# Reading an antibody interface with NrdH-redoxin

Our target is NrdH-redoxin: MATKIIVYTKNNCPNCMRAKMLLDSCPVEVEIVEKNIEESIEAYDECVNKYESNTAPTFRINGRTIMGFNEGEIMNVLGL

We start from this antibody Fv: VH: QITLKESGPTLVKPTQTLTLTCTVSGFSVSIFQVHWIRQPPGKALEWLGVIFGTGSTRYNAAFMSRLTITKDNSKNQVVLTMNNMDPVDTATYYCARPGFVDGSLEYWGQGTLVTVSS VL: DIQMTQSPSSLSASVGDRVTITCKASQDITNYIAWYQQKPGKAPKLLIYDGSSRATGVPDRFSGSGYGTDFTFTISSLQPEDIATYFCQQWISFEFTFGQGTKLEIK

Structure prediction before any mutation:
């Protein structure tokens, strides 16, 4: 069963591109839902207000919030 | 056309409470966060705190015992209250907003100088 | 908290010169650094965010680089209107700290 990952992104975001590349190469089955906080006020409100992040990308994985592109932490949460 | 403007007294006596109001336009404080920053004359900027769209706050630990940030969503105003003012608190006070989420402060008010002296 | 040590504290250069200012963070902040320009009596103006991204309307002569703890801000060809104080700022995990500033003067 695929692990659902929500990725909050912004425009002109090099770390967001790195995040997409990492997740595209991931050896475990993942379902990626991208929410751009500049294109959706609902996405902005979730990322910044609900999850209290000040960083893009921000990840929601298995009930955890990961702020920023932290490859080690992302891989750890995915069991890799 | 996002704007922020600080208002309040420019002279405060030692031990008094400072109250400054940030009035914003072009965005809603019910969604976007607002920060307070100060700059003592000739010195570095000091971050004071932030209020989020939810009303949650975070403060710089050095100031948290005497600092309160509140807001009025209907007036689009954010209020800084700082107790027990001292001459070392003399500074220009700014309110500011990040562009979106990256923590860098894209939009600044013009600032207001607050002098604390007897 | 994370300290930002900025060098030099002041510098003087000629129009057309390449100007370099550095900030060193006391801890790894990845690329969560911004650079500001501040002219006397004015609020700071954001120039660079996320280490190297230029804010809207900022000329190409302004650039930033670095990752981890060592960061550089560069003006590739100094212009007369660039007289200002420049600050770095880190913002990792709501620990907002600013460098002490570099006062830039034209010879």
């Amino acid at each position: 069963m695929a692990t659902k990952i929500i990725v909050y992104t912004k425009n002109n975001c090099p770390n967001c591109m790195r995040a997409k590349m990492l997740l595209d190469s991931c050896p475990v089955e993942v379902e990626i839902v991208e929410k751009n906080i500049e294109e959706s006020i609902e996405a902005y409100d979730e990322c910044v207000n609900k999850y209290e992040s000040n960083t893009a990308p921000t990840f929601r994985i298995n009930g955890r919030t990961i702020m920023g592109f932290n490859e080690g932490e992302i891989m750890n949460v995915l069991g890799l | 056309q996002i704007t922020l403007k600080e208002s309040g007294p420019t002279l405060v006596k030692p031990t008094q409470t400072l109250t400054l109001t940030c009035t914003v336009s072009g965005f809603s404080v019910s969604i976007f966060q607002v920060h307070w920053i100060r700059q003592p004359p000739g010195k570095a900027l000091e971050w004071l705190g932030v209020i989020f769209g939810t009303g949650s706050t975070r403060y710089n630990a050095a100031f948290m015992s005497r600092l309160t940030i509140t807001k009025d969503n209907s007036k689009n105003q954010v209020v800084l209250t700082m107790n027990n003012m001292d001459p070392v608190d003399t500074a220009t006070y700014y309110c500011a907003r990040p562009g979106f989420v990256d923590g860098s402060l894209e939009y600044w008010g013009q600032g207001t100088l607050v002098t604390v002296s007897s | 908290d994370i300290q930002m040590t900025q060098s030099p504290s002041s510098l003087s250069a000629s129009v057309g010169d390449r100007v370099t200012i550095t900030c060193k963070a006391s801890q790894d902040i990845t690329n969560y650094i911004a650079w500001y320009q501040q002219k006397p009596g004015k609020a700071p103006k954001l120039l660079i965010y996320d280490g190297s991204s230029r804010a809207t309307g900022v000329p190409d002569r302004f650039s930033g680089s670095g990752y981890g703890t060592d960061f550089t801000f560069t003006i590739s060809s100094l212009q007369p209107e660039d007289i200002a104080t420049y600050f770095c700022q880190q913002w990792i995990s709501f620990e907002f700290t600013f460098g002490q500033g570099t006062k830039l003067e034209i010879k």

Every structure and outcome here comes from computational prediction, and nothing is measured at the bench.

## CDR-H2 and CDR-L3

When H:F52Y is introduced into the starting Fv, predicted binding improves. (H: and L: mark the heavy and light chains, target residues have no prefix, and each chain is numbered sequentially.) The phenylalanine only grazes Val48 and Asn49, whereas tyrosine rests against Glu52, a charged neighbor that may suit its more polar ring. Nearby, H:Gln33 gains a hydrogen bond to Asn54, and H:Val101 trades Asn54 and Thr55 for Lys10 and Glu38. This design becomes the incumbent, the one we build on.

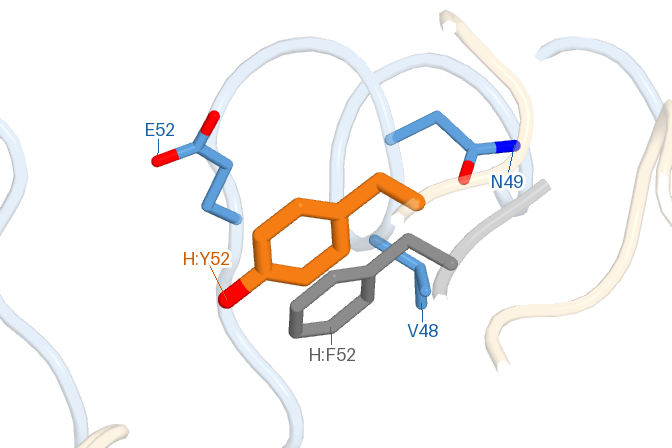
Here is H:F52Y, with the old side chain gray, the new one orange, and target residues Val48, Asn49 and Glu52 blue. Here and below, any dashes link polar atoms that lie close in one sampled model; the text goes by what most predictions agree on, which may be fewer bonds.

After L:F94R, the binder is predicted to bind much tighter. This CDR-L3 phenylalanine has no lasting contact in the incumbent. Arginine lies against Glu52 and Met67 and hydrogen-bonds to the backbone of Tyr51 and Glu52, so its reach and its donor groups probably explain the gain. L:Tyr32 also picks up a bond to the Phe69 backbone. We keep the mutation.

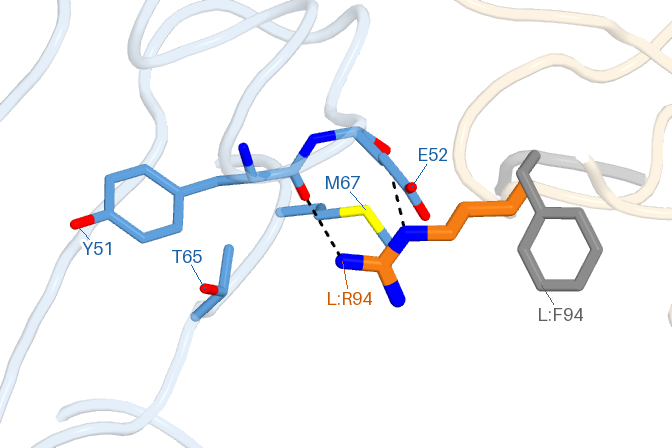
L:F94R appears with target residues Tyr51, Glu52, Thr65 and Met67.

## CDR-H3 beside Lys10

The H:V101T form is expected to grip the target about as tightly as the incumbent. Threonine, close to valine in shape, sits against the same Lys10 and Glu38. Its backbone adds a hydrogen bond to Lys10 without evident benefit, so valine stays.

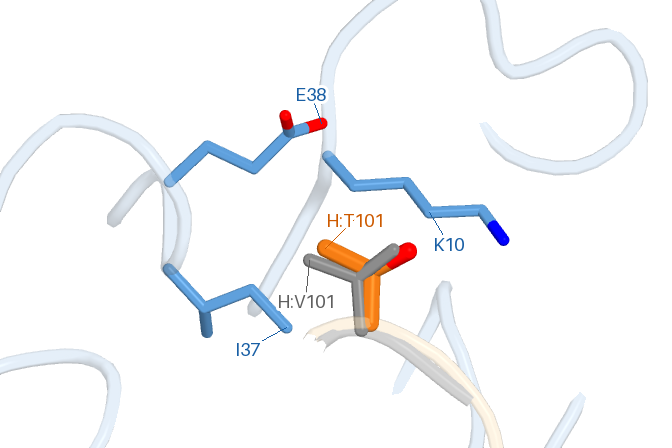
We see H:V101T beside target residues Lys10, Ile37 and Glu38.

## CDR-H2 beside Asn49 and Glu52

For the binder carrying H:Y52F, the modelled association is strongly disfavored relative to the incumbent. Both rings lean on Glu52, but without the hydroxyl, L:Arg94 loses its bonds to the Tyr51 and Glu52 backbone. New contacts from H:Arg58, H:Gly103 and L:Ile92 apparently cannot compensate. Perhaps tyrosine helps organize this patch for its neighbors, and we retain it.

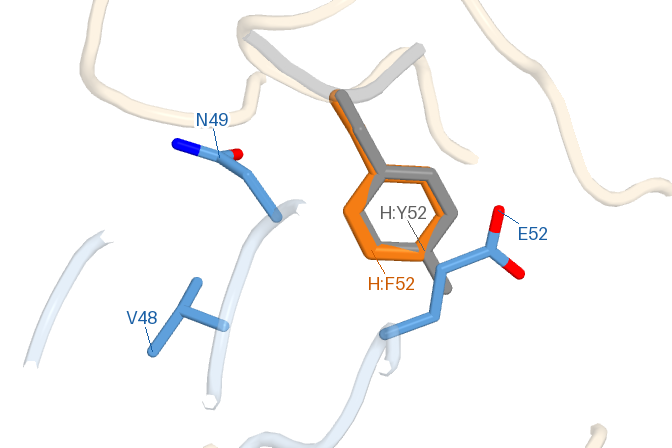
H:Y52F is drawn with target residues Val48, Asn49 and Glu52.

Next we evaluate H:G53Q, which sharply hurts computed binding. Glycine bonds to Asn49 through its backbone. Glutamine bonds to it through the side chain instead and presses against it, while L:Arg94 loses its packing with Glu52. The loop may need glycine's small size or flexibility to approach this helix, so glycine remains.

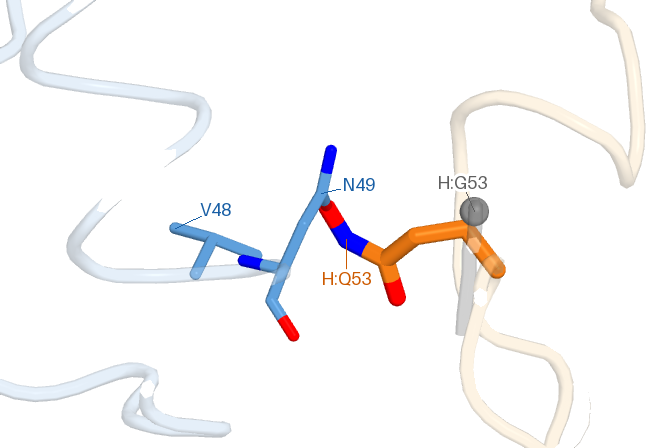
This view shows H:G53Q with target residues Val48 and Asn49.

The H:Y52N variant's predicted affinity is far lower than the incumbent's. Asparagine bonds to the Asn49 backbone but gives up the ring's contact with Glu52. H:Thr54 also comes away from Asn49, and L:Arg94 loses both bonds to the target backbone. Polarity alone seems insufficient, and the incumbent stands.

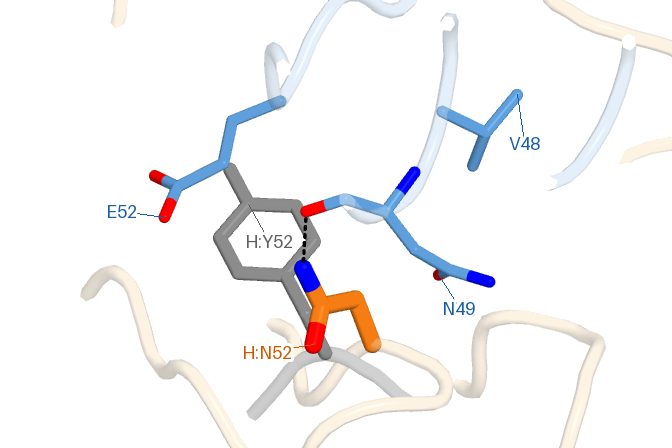
H:Y52N appears among target residues Val48, Asn49 and Glu52.

When H:Y52G goes into the incumbent, predicted binding declines steeply. With no side chain, the position leaves Glu52 and merely brushes Asn49. Glu52 switches its salt bridge from H:Arg58 to L:Arg94, which apparently does not make up for the missing ring. We keep tyrosine.

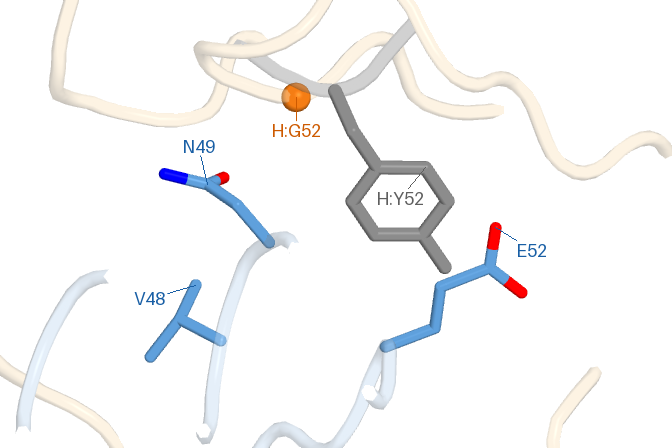
Here is H:Y52G with target residues Val48, Asn49 and Glu52.

## CDR-H3 and the light-chain loops

After H:F100R, the binder is expected to bind tighter. In CDR-H3, phenylalanine lies against Glu38 and Tyr44. Arginine preserves the Tyr44 contact and adds hydrogen bonds to the backbone of Ile37 and Glu38. A target loop can leave carbonyls exposed, and arginine plausibly satisfies them as a phenyl ring cannot. This is our new incumbent.

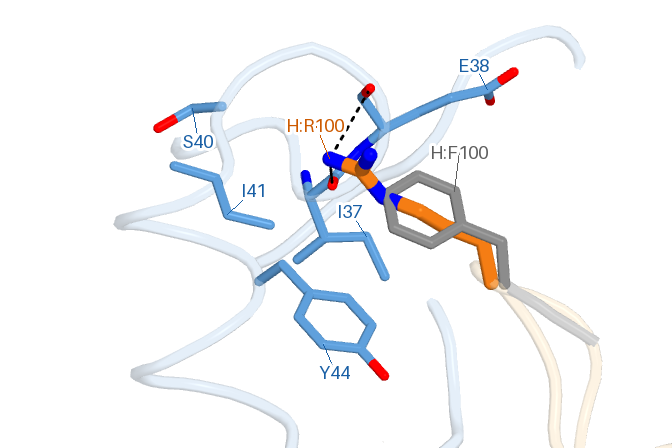
H:F100R is shown with target residues Ile37, Glu38, Ser40, Ile41 and Tyr44.

The L:Y32D form is predicted to hold the target about as tightly. This CDR-L1 tyrosine covers Thr55, Ala56 and Gly68, and bonds to Asn15 and the backbone of Ala56 and Phe69. Aspartate offers only a hydrogen bond to Thr55. L:Tyr67 steps in at Asn15, though the contacts do not fully explain why so much loss is tolerated. The incumbent is unchanged.

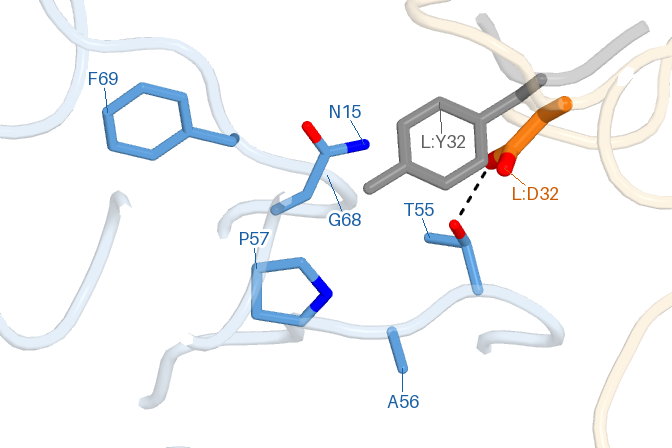
We see L:Y32D with target residues including Asn15, Thr55, Ala56, Gly68 and Phe69.

With L:R94Y, the computed association is disfavored relative to the incumbent. Tyrosine just skims Met67, giving up arginine's packing and its bonds to the Tyr51 and Glu52 backbone. That loss is the likely cost, and arginine stays.

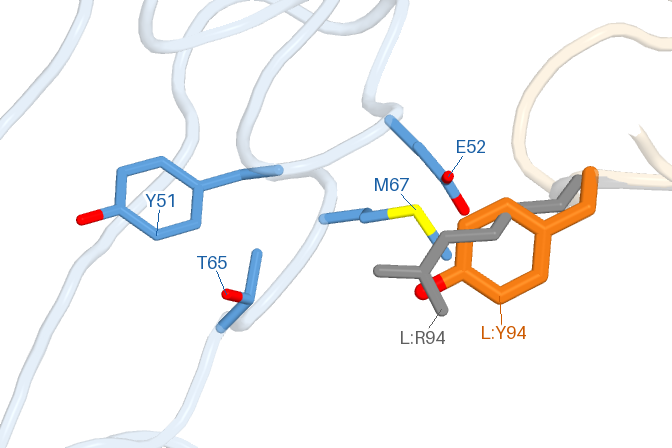
L:R94Y is drawn beside target residues Tyr51, Glu52, Thr65 and Met67.

## The target surface from Ile41 to Glu52

We evaluate H:Y52F again, now alongside H:Arg100, and it badly hurts predicted binding. Phenylalanine still meets Glu52, yet L:Arg94 once more lets go of the target backbone. The repetition suggests that these heavy- and light-chain positions cooperate, and we hold on to tyrosine.

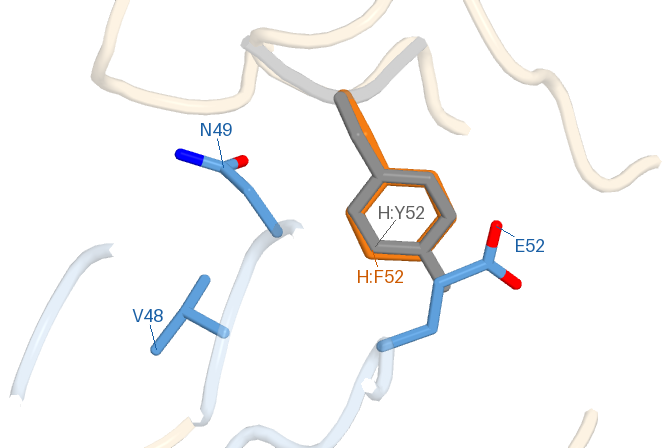
This view shows H:Y52F near target residues Val48, Asn49 and Glu52.

The L:R94I variant's modelled affinity is lower than the incumbent's. Isoleucine scarcely reaches Glu52 and loses Met67, and its side chain cannot donate arginine's hydrogen bonds. A shorter, greasy residue seems a poor match, so we set it aside.

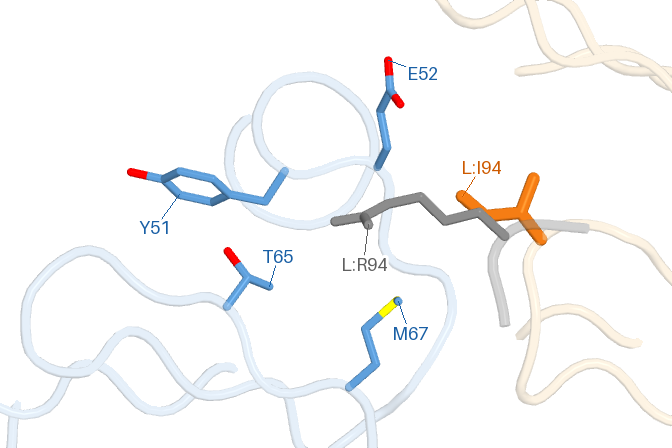
L:R94I appears with target residues Tyr51, Glu52, Thr65 and Met67.

When H:I31H is introduced, predicted binding holds roughly steady. In CDR-H1, histidine exchanges isoleucine's contact with Tyr44 for one with Ile41 and a hydrogen bond to Asp45. Both residues bond to Asn49 through their backbone. It looks like an even trade, and isoleucine remains.

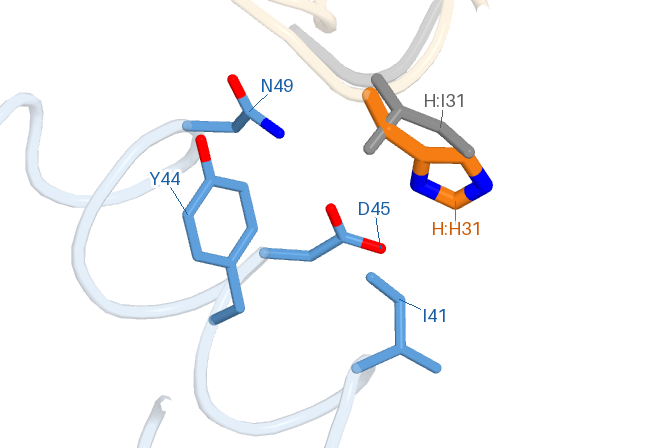
Here is H:I31H with target residues Ile41, Tyr44, Asp45 and Asn49.

After H:Y52N, the present incumbent is expected to bind more loosely. Asparagine again swaps Glu52 for a bond to the Asn49 backbone. This time H:Arg58 loses its salt bridge to Glu52, while H:Thr54 and H:Val101 slip from Asn49 and Lys10. Gains elsewhere, including H:Arg100 against Ile41, apparently fall short, and we drop the mutation.

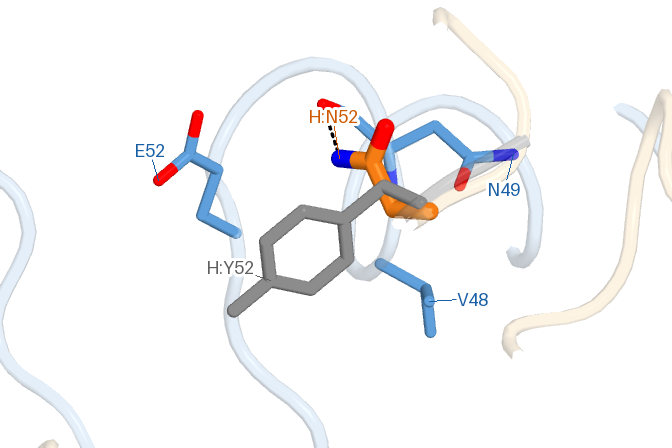
H:Y52N is shown beside target residues Val48, Asn49 and Glu52.

The H:S56D form is computed to grip about as tightly as the incumbent. This CDR-H2 serine hydrogen-bonds to Glu52, whereas aspartate puts a negative charge beside it. We might expect repulsion, so the contacts leave this outcome unexplained. Serine stays.

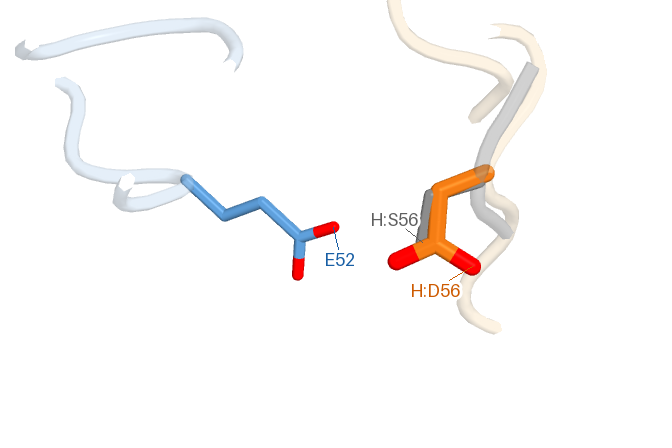
We see H:S56D with target residue Glu52.

For the binder carrying L:R94W, the predicted association is less favorable than the incumbent's. Despite its size, tryptophan makes only glancing contact with Glu52 and reproduces neither arginine's backbone bonds nor its fit against Met67. Bulk appears to be no substitute, and we keep arginine.

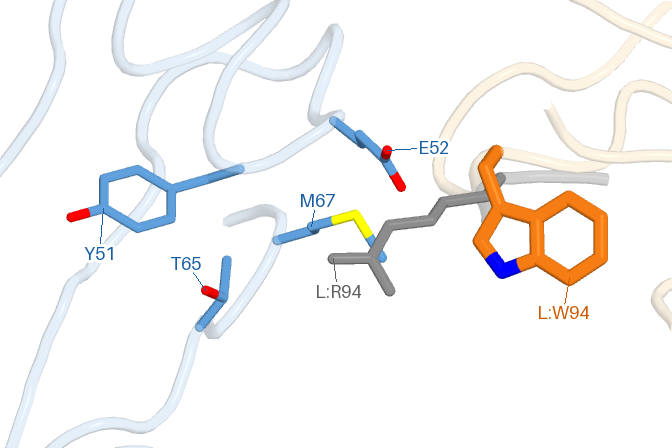
L:R94W is drawn with target residues Tyr51, Glu52, Thr65 and Met67.

## The whole interface

The best design carries H:F52Y + H:F100R + L:F94R and is predicted to bind far better than the start: VH: QITLKESGPTLVKPTQTLTLTCTVSGFSVSIFQVHWIRQPPGKALEWLGVIYGTGSTRYNAAFMSRLTITKDNSKNQVVLTMNNMDPVDTATYYCARPGRVDGSLEYWGQGTLVTVSS VL: DIQMTQSPSSLSASVGDRVTITCKASQDITNYIAWYQQKPGKAPKLLIYDGSSRATGVPDRFSGSGYGTDFTFTISSLQPEDIATYFCQQWISREFTFGQGTKLEIK

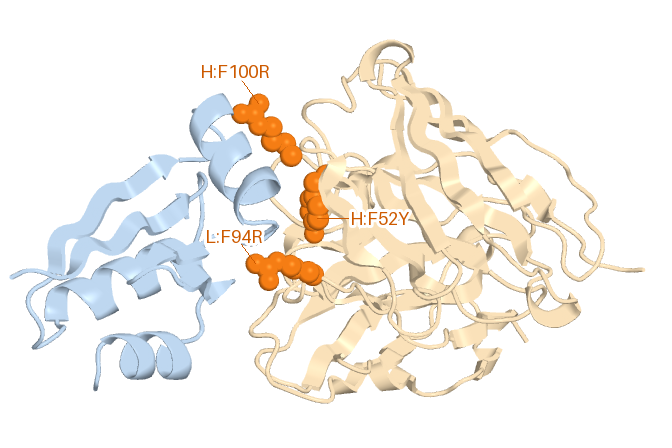
The final complex shows the target in pale blue, the binder in pale orange, and the side chains that differ from the start as orange spheres.

So what does this target want? The predictions favor a binder that surrounds Glu52 from both chains, with H:Tyr52 against it, H:Arg58 forming a salt bridge, and L:Arg94 bonding to the backbone there and at Tyr51. They also favor arginine over phenylalanine at H:100, where a long hydrogen-bond donor reaches the Ile37 and Glu38 backbone while staying against Tyr44.

They tolerate the single alternatives tried at H:31, H:56, H:101 and L:32, so a residue with many contacts is not necessarily indispensable. They disfavor removing either the hydroxyl or the ring at H:52, replacing H:Gly53 with glutamine beside Asn49, and putting an aromatic or branched hydrophobic side chain at L:94.